# Reshaping a nanobody against a Chloroflexota VOC family protein

The starting design was a 119-residue nanobody modelled against a VOC family protein from Chloroflexota. Both chains are numbered sequentially, without an antibody numbering scheme.

Target: MRQLVELALFTQDVPALVAFYGNLLGGPPAFQSEGMALFQLEGLHIMIHHREPPEPGYEADPDWPPNEDHFAVAVRSLDEDWVESTFGSAPGSIPPATYPWGRSAYTRDPDGRLVEMQET

Starting nanobody: QVQLAETGGGLVQPGGARTLSCAASESLSGVKIMGWYRQAPGKPRELVAEITAYGYTFYGDSLKGRFTISRDNAANTVNLQMNNLAPEDTALYYCNALYSYGLDFGEYWGQGTQVTVSS

The two are predicted to dock like this:
């Protein structure tokens, strides 16, 4: 059984989400900067990511995953798990690729929720 | 373990330009955010610039658009282009990175590189 490892939350106001989740969880984030924060729970990271129209001149790669809330599941081999699955048939799926954060693939559940598969 | 190494420091004349580079000893895969901080004598360490994995950039207010951070995934580096340098930019500049992937987490700092702008 694969393991849920990350909840990714995207916001235009990182300090506001940190304040809310710090109060809810009963402790400070393990890391905070202008562009992100990390709450380290047992068996799960909550990753808070800044999102907005970037500074003038920034253009998103159309093949990059959308800046939207999602959760991530750890997988051993994206190439095997992706090829032998129907995850790539979901509308808006993004096949395995190497990103600054690592090797990931993205799919959507039947209601359209974004799900990340992180190769670990 | 990730080790960060800054290069590009040194003496520069007022109005000059410089590019600092930060290279990781291992793959930048899993690095969620990288940044540059600086510390001048008698002052607290302050943010210069940071760049997220999604390409969003943030800058310290005192820099007024003179500095540009960028990430080069092919070279596994993050760079800081500094223009129109002034004596108040004299400081020890540190590279910083947050690694987080799966349940692994670590914050890493370089040893710093000195930038000195002659008066």
């Amino acid at each position: 059984m694969r393991q849920l490892v990350e909840l990714a939350l995207f916001t235009q106001d990182v300090p506001a989400l940190v304040a809310f989740y710090g109060n809810l969880l009963g402790g400070p984030p393990a890391f905070q900067s202008e562009g992100m924060a990390l709450f380290q729970l047992e068996g799960l990271h909550i990753m808070i990511h800044h999102r907005e129209p970037p500074e003038p001149g920034y253009e998103a790669d159309p093949d990059w995953p959308p800046n939207e809330d999602h959760f991530a599941v750890a997988v051993r081999s994206l190439d095997e798990d992706w090829v032998e699955s129907t995850f790539g048939s979901a509308p808006g799926s993004i096949p395995p690729a190497t990103y600054p954060w690592g090797r990931s693939a993205y799919t959507r559940d039947p209601d359209g929720r974004l799900v990340e598969m992180q190769e670990t | 373990q990730v080790q960060l190494a800054e290069t590009g420091g040194g003496l520069v004349q007022p109005g000059g330009a410089r590019t600092l580079s930060c290279a990781a000893s291992e793959s930048l895969s899993g690095v969620k955010i990288m940044g540059w901080y600086r510390q001048a004598p008698g002052k607290p360490r302050e943010l210069v610039a940071e760049i997220t994995a999604y390409g969003y950039t943030f800058y310290g207010d005192s820099l007024k658009g003179r500095f540009t951070i960028s990430r080069d995934n092919a070279a596994n580096t993050v760079n800081l282009q500094m223009n129109n340098l002034a004596p108040e930019d004299t400081a020890l500049y540190y590279c910083n990175a947050l690694y987080s992937y799966g349940l692994d987490f670590g914050e890493y700092w370089g040893q710093g590189t000195q930038v000195t702008v002659s008066s």

All three binding loops met the target. In CDR1, Lys32 formed a salt bridge with target Glu6. In CDR2, Glu50 hydrogen-bonded to the target's Ser33–Gly35 loop, while Tyr54 and Tyr56 lay near target Asn67. CDR3 rested across the strands carrying target Phe31, Leu38 and His45.

Every structure, gain, loss and neutral result described here was computed rather than measured. Each variant was built on, and compared with, the best design so far, called the template.

## p.Glu50Arg

With p.Glu50Arg, computed binding went down sharply. The nanobody's glutamate had hydrogen-bonded to target Ser33 and the backbone of Glu34 and Gly35. Arginine is longer and donates hydrogen bonds rather than accepting them, a plausible mismatch, but the variant could not be placed reliably enough to read its contacts.

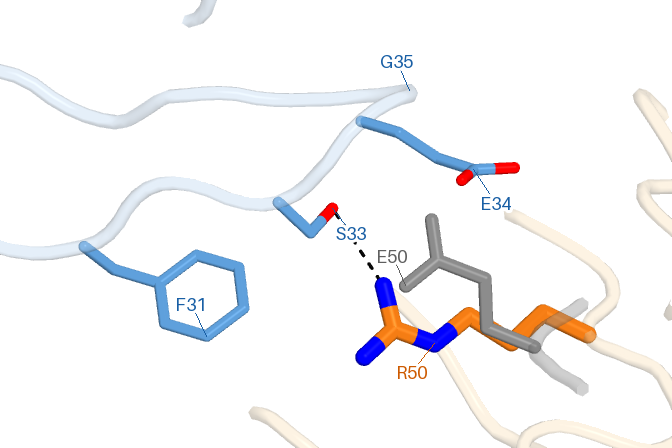
Position 50 in p.Glu50Arg, with the old side chain gray, the new one orange, and target Phe31, Ser33, Glu34 and Gly35 blue. In every panel, a dashed line is a polar contact in that particular model; a bond that most other predictions lack is treated as absent in the text.

## p.Leu98Phe

The CDR3 replacement p.Leu98Phe was expected to help. Leucine had touched target Phe31 and Met36; phenylalanine kept both and reached Leu38, probably covering this hydrophobic patch more fully. The variant became the template.

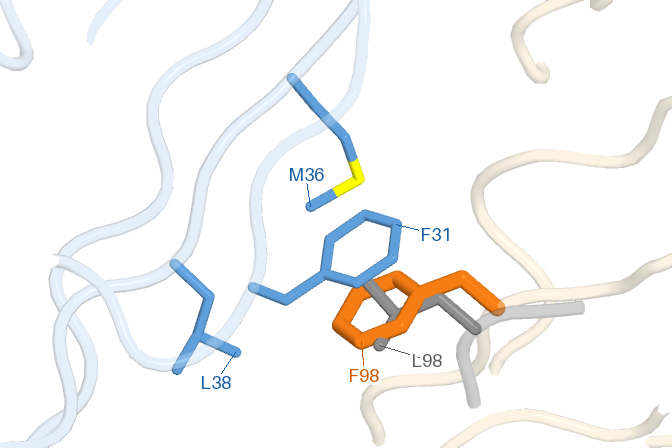
The p.Leu98Phe replacement beside target Phe31, Met36 and Leu38.

## p.Ser100Thr

Computed binding held about level with p.Ser100Thr. Either small hydroxyl side chain rested against target Met47, so the added methyl group apparently offered little. The template kept serine.

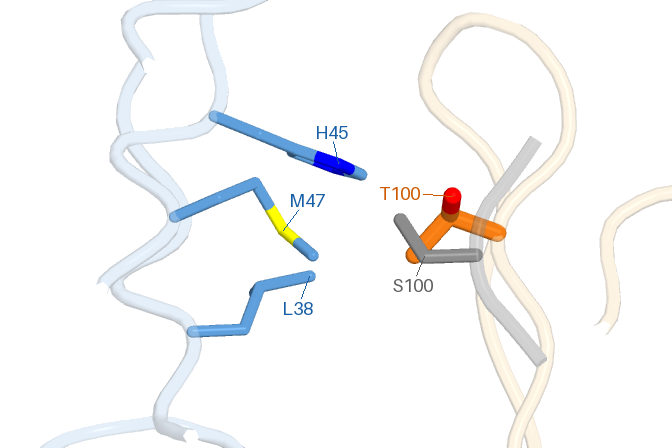
The p.Ser100Thr replacement near target Leu38, His45 and Met47.

## p.Leu103Pro

Introducing p.Leu103Pro was expected to hurt badly. This CDR3 leucine had nestled against target Val5, Gly43 and Leu44 and made a backbone hydrogen bond to His45. Proline held no lasting contact. It lacks a backbone NH and restricts loop shape, so it may have undone both bonding and packing.

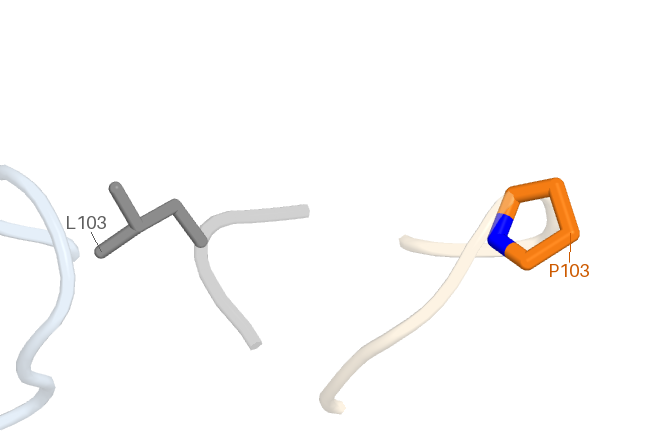
The p.Leu103Pro site, with the old binder overlaid on the new pose and no target residue near enough to draw.

## p.Lys32Arg

Computed binding went up with p.Lys32Arg, which was carried forward. Arginine preserved the salt bridge to target Glu6 and the packing against Met36 and Trp101. It also touched target Met47, but so had lysine in the starting design. Its broad, flat charged group may simply have fitted better between the acid and the aromatic ring.

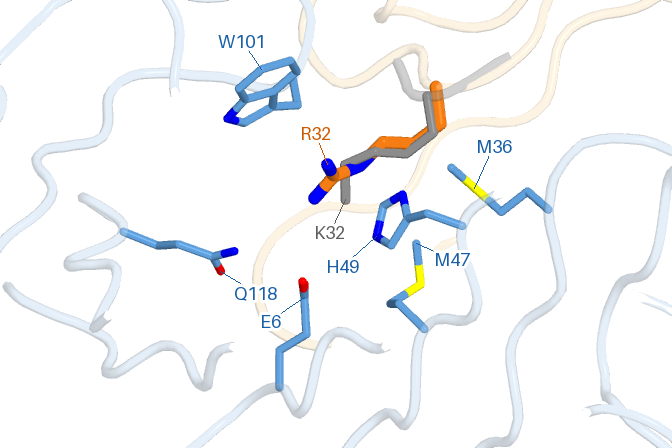
The p.Lys32Arg replacement among target Glu6, Met36, Met47 and Trp101.

## p.Arg32Lys + p.Phe58Ile + p.Ser100Ala

The combination p.Arg32Lys + p.Phe58Ile + p.Ser100Ala was expected to hurt. Lys32 retained arginine's partners and Ala100 still touched target Met47, while Ile58 kept target Glu34 and His50 but lost Gly35. Reversing the previous gain probably contributed, although the other replacements could not be judged separately.

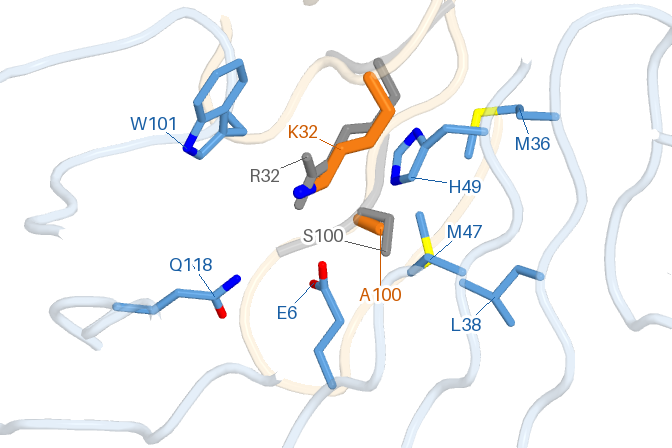
The p.Arg32Lys and p.Ser100Ala replacements near target Glu6, Met36, Met47 and Trp101.

## p.Glu50Arg on the updated template

Tried in this background, p.Glu50Arg again sent computed binding steeply down. Arginine formed a salt bridge with target Glu34 and touched Ser33, but glutamate's hydrogen bonds to the loop disappeared. Pairing opposite charges apparently could not make up for them.

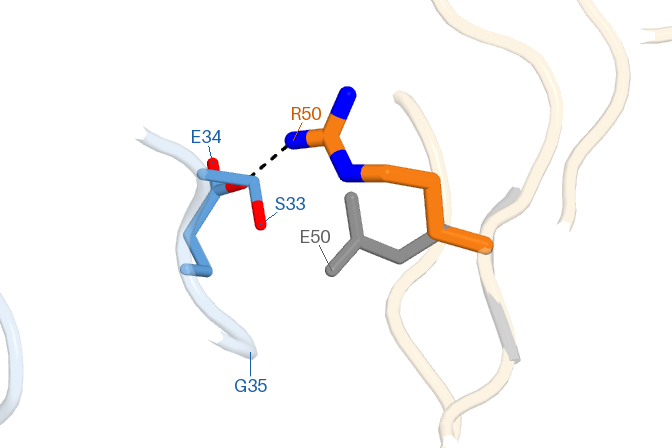
The p.Glu50Arg replacement beside target Ser33, Glu34 and Gly35.

## p.Phe105Val

Computed binding went down with p.Phe105Val. The CDR3 ring had spanned target Ala30, Leu38, Gln40 and His45, whereas valine reached only Leu38. Hydrophobicity without sufficient reach seemed inadequate here.

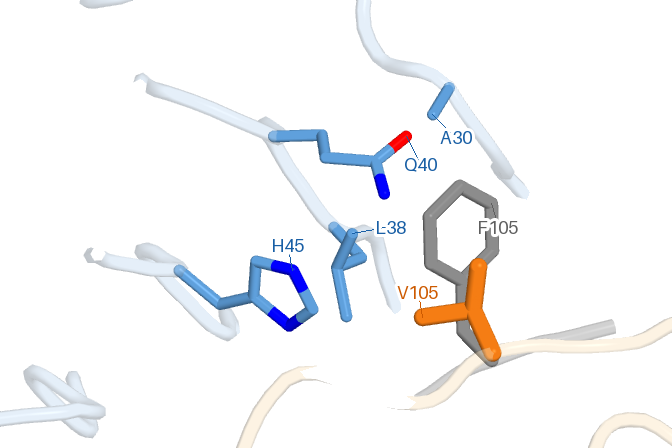
The p.Phe105Val replacement facing target Ala30, Leu38, Gln40 and His45.

## p.Glu50Lys

The replacement p.Glu50Lys was expected to hurt severely. Lysine still hydrogen-bonded to target Ser33, but not to the backbone of Glu34 or Gly35. As with arginine, this suggested that the loop needed an acceptor for its backbone NH groups more than a positive charge.

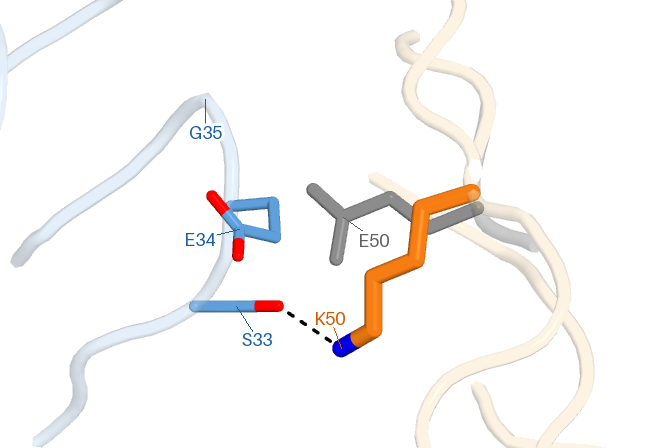
The p.Glu50Lys replacement alongside target Ser33, Glu34 and Gly35.

## p.Ser29Ile

Little change in computed binding followed p.Ser29Ile. This CDR1 serine only grazed target Pro100 and Gly102, and isoleucine merely brushed these and Trp101. The position seemed too peripheral for the extra carbon to matter, and serine stayed.

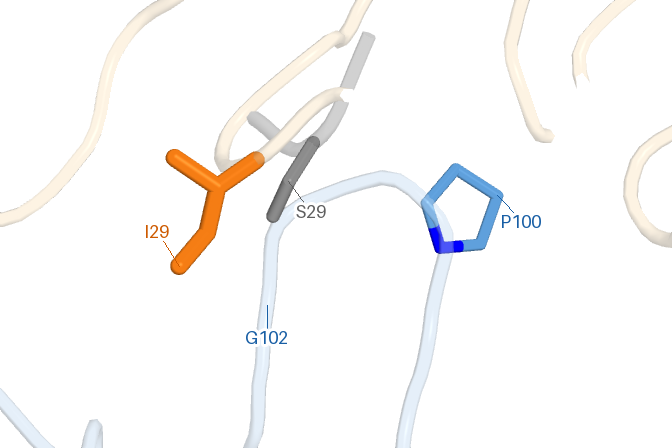
The p.Ser29Ile replacement near target Pro100 and Gly102.

## p.Val31Ile + p.Thr52Leu + p.Phe58Leu

Together, p.Val31Ile + p.Thr52Leu + p.Phe58Leu were expected to help, and all entered the template. Ile31 kept the backbone hydrogen bond to target Pro100. Where Thr52 had scarcely reached target Gly35, Leu52 settled against Gly35, Met36 and His49. Leu58 retained target Glu34 and His50 but gave up Gly35. Fuller packing at position 52 was a plausible explanation, though no variant isolated it.

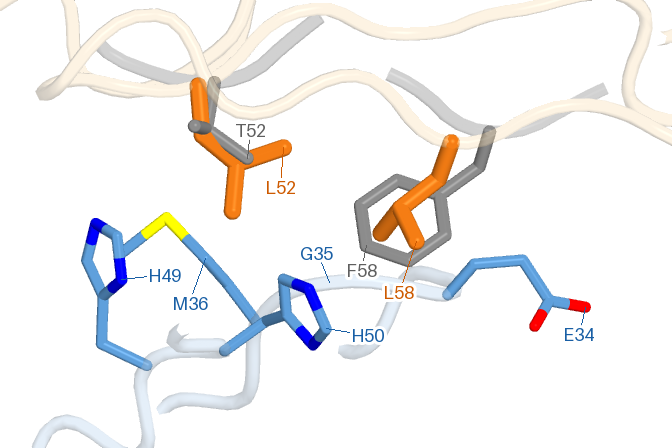
The p.Thr52Leu and p.Phe58Leu replacements against target Glu34, Gly35, Met36, His49 and His50.

## p.Tyr56Ser

With p.Tyr56Ser, computed binding went down. The CDR2 tyrosine had lain along target His49 through Glu52 and hydrogen-bonded to Asn67. Serine offered only a hydrogen bond to the backbone of target His50, apparently a poor exchange for the ring and its far-reaching hydroxyl.

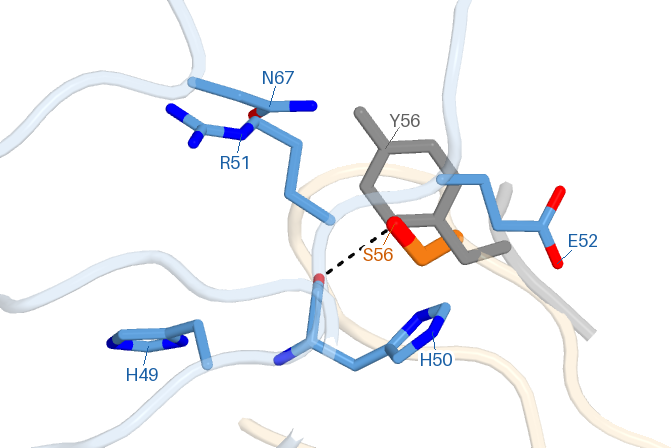
The p.Tyr56Ser replacement beside target His49, His50, Arg51, Glu52 and Asn67.

## p.Arg32Tyr + p.Tyr56Leu + p.Phe105Ile

Combining p.Arg32Tyr + p.Tyr56Leu + p.Phe105Ile was expected to hurt greatly. Tyr32 added packing against target Met47 and His49 but forfeited the Glu6 salt bridge. Leu56 lost target His49, Arg51 and the Asn67 hydrogen bond, and Ile105 lost target Ala30 and His45. Any of these losses could have contributed.

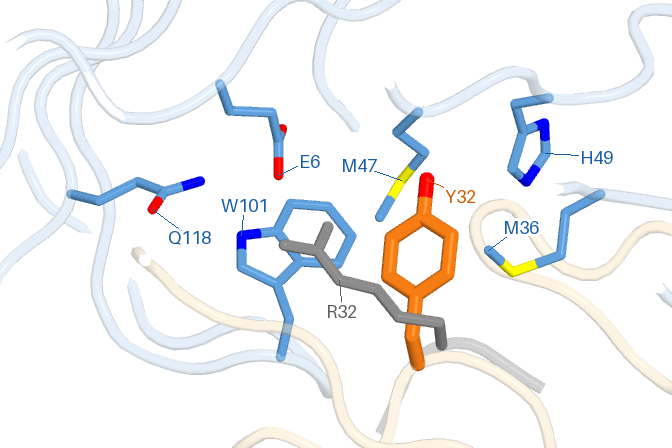
The p.Arg32Tyr replacement among target Glu6, Met36, Met47, His49 and Trp101.

## p.Tyr56Ser + p.Ser100Thr + p.Phe105Tyr

Computed binding went down for p.Tyr56Ser + p.Ser100Thr + p.Phe105Tyr. Ser56 again engaged only target His50. Thr100 leaned on target His45 and Met47, while Tyr105 kept the phenylalanine's partners except His45. Ser56 had been unfavorable alone and could account for the decline, leaving the effect of Tyr105 unresolved.

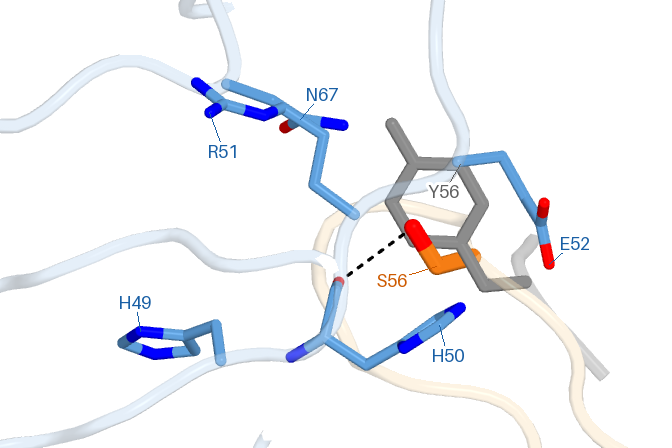
The p.Tyr56Ser site in the combined variant, with target His49, His50, Arg51, Glu52 and Asn67.

## p.Glu107Phe

A large drop in computed binding accompanied p.Glu107Phe. Both side chains at this CDR3 position touched target Phe31, so the contacts did not explain the result.

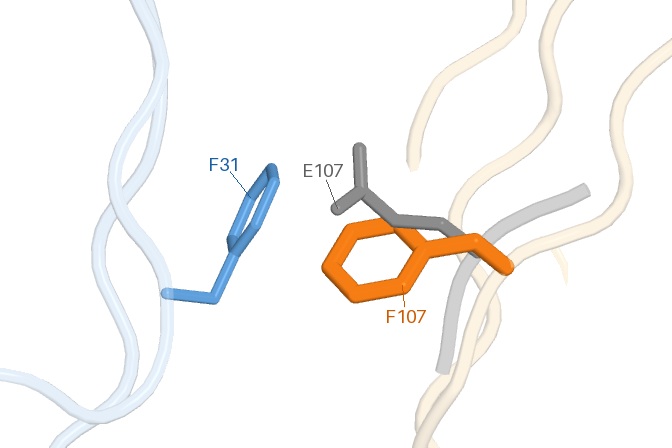
The p.Glu107Phe replacement next to target Phe31.

## p.Ser29Tyr + p.Glu50Ser + p.Phe98Leu

The set p.Ser29Tyr + p.Glu50Ser + p.Phe98Leu was expected to hurt considerably. Tyr29 gained contact with target Thr98, Trp101 and Gly102. However, Ser50 had no stable hold on the target, and Leu98 traded target Leu38 and Met47 for Met36. Earlier single replacements made positions 50 and 98 both reasonable suspects.

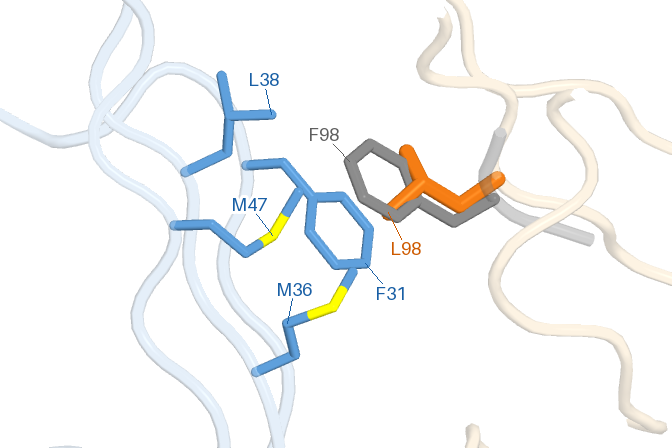
The p.Phe98Leu replacement beside target Phe31, Met36, Leu38 and Met47.

## p.Ala53Phe + p.Tyr54Trp + p.Phe98Trp

With p.Ala53Phe + p.Tyr54Trp + p.Phe98Trp, computed binding went far down. Phe53 reached target His49, which the nanobody's Leu52 and Tyr56 no longer touched. Trp54 gained target His50 but lost Pro65 and Pro66, including the backbone hydrogen bond, and Trp98 lost target Met47. The larger rings may have crowded the interface.

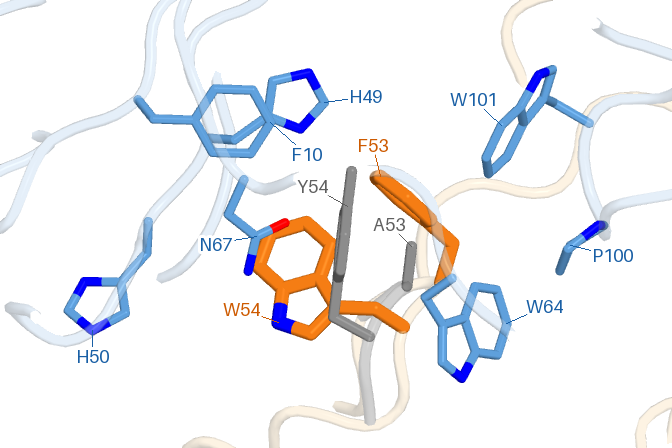
The p.Ala53Phe and p.Tyr54Trp replacements among target Phe10, His49, Trp64, Asn67 and Trp101.

## p.Ala53Phe

On its own, p.Ala53Phe was expected to hurt severely. Alanine had fitted against target Trp64 and Trp101. Phenylalanine added target Met36 and His49, but the nanobody's Leu52 lost both, and its Tyr54 lost His49. The ring appeared to gain contacts by displacing its neighbors, which could also explain the preceding result.

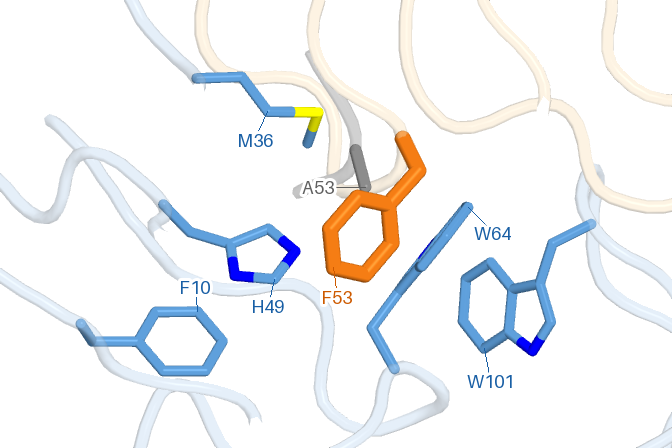
The p.Ala53Phe replacement amid target Met36, His49, Trp64 and Trp101.

## p.Tyr54Glu

Computed binding went down with p.Tyr54Glu. The CDR2 tyrosine had contacted target Phe10, His49 and Trp64 through Asn67, hydrogen-bonding to the backbone of Pro66. Glutamate touched only Trp64. A smaller, charged side chain seemed ill suited to this lining of aromatic and proline rings.

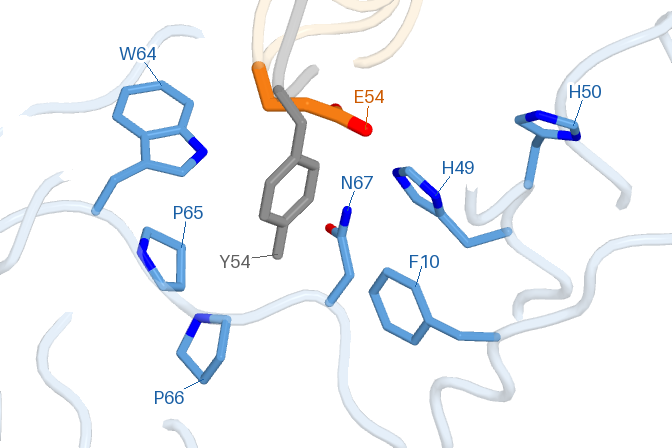
The p.Tyr54Glu replacement near target Phe10, His49, Trp64, Pro65, Pro66 and Asn67.

## The resulting design

The best design carried p.Val31Ile + p.Lys32Arg + p.Thr52Leu + p.Phe58Leu + p.Leu98Phe. Its interface was modelled with confidence, and its computed binding was far above that of the starting nanobody.

Final nanobody: QVQLAETGGGLVQPGGARTLSCAASESLSGIRIMGWYRQAPGKPRELVAEILAYGYTLYGDSLKGRFTISRDNAANTVNLQMNNLAPEDTALYYCNAFYSYGLDFGEYWGQGTQVTVSS

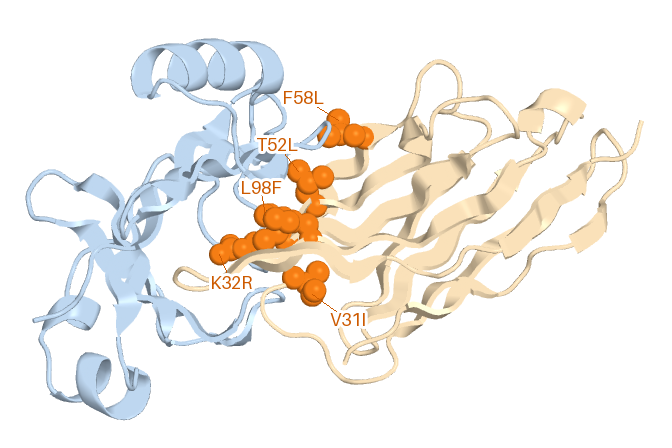
The whole final complex, with the target pale blue, the nanobody pale orange and the side chains that differ from the start as orange spheres.

## What the predictions favored

The predictions favored a nanobody with well-placed polar anchors: Glu50 bonding to the target's Ser33–Gly35 loop, and Arg32 pairing with target Glu6. Backbone hydrogen bonds joined nanobody positions 30 and 31 to the target's Pro100–Trp101 segment, and positions 102 and 103 to target Gln118 and His45, respectively.

Around these anchors, side chains needed to match the available space. In CDR3, Phe98 and Phe105 covered the surface around target Leu38, with Leu103 against target Val5 and Leu44. In CDR2, Tyr54 and Tyr56 supplied both broad packing and hydrogen bonds, while position 53 was better left small. Ile31, Leu52 and Leu58 were supported only as a group. Positions 29 and 100 tolerated isoleucine and threonine without clear benefit.

The predictions argued against a positive charge at nanobody position 50, proline at 103, a bulky ring at 53, and smaller side chains at 54, 56 or 105. They also preferred glutamate to phenylalanine at 107, for reasons the contacts did not reveal. New contacts were a poor guide to computed binding when they came at the cost of existing hydrogen bonds or a neighbor's packing.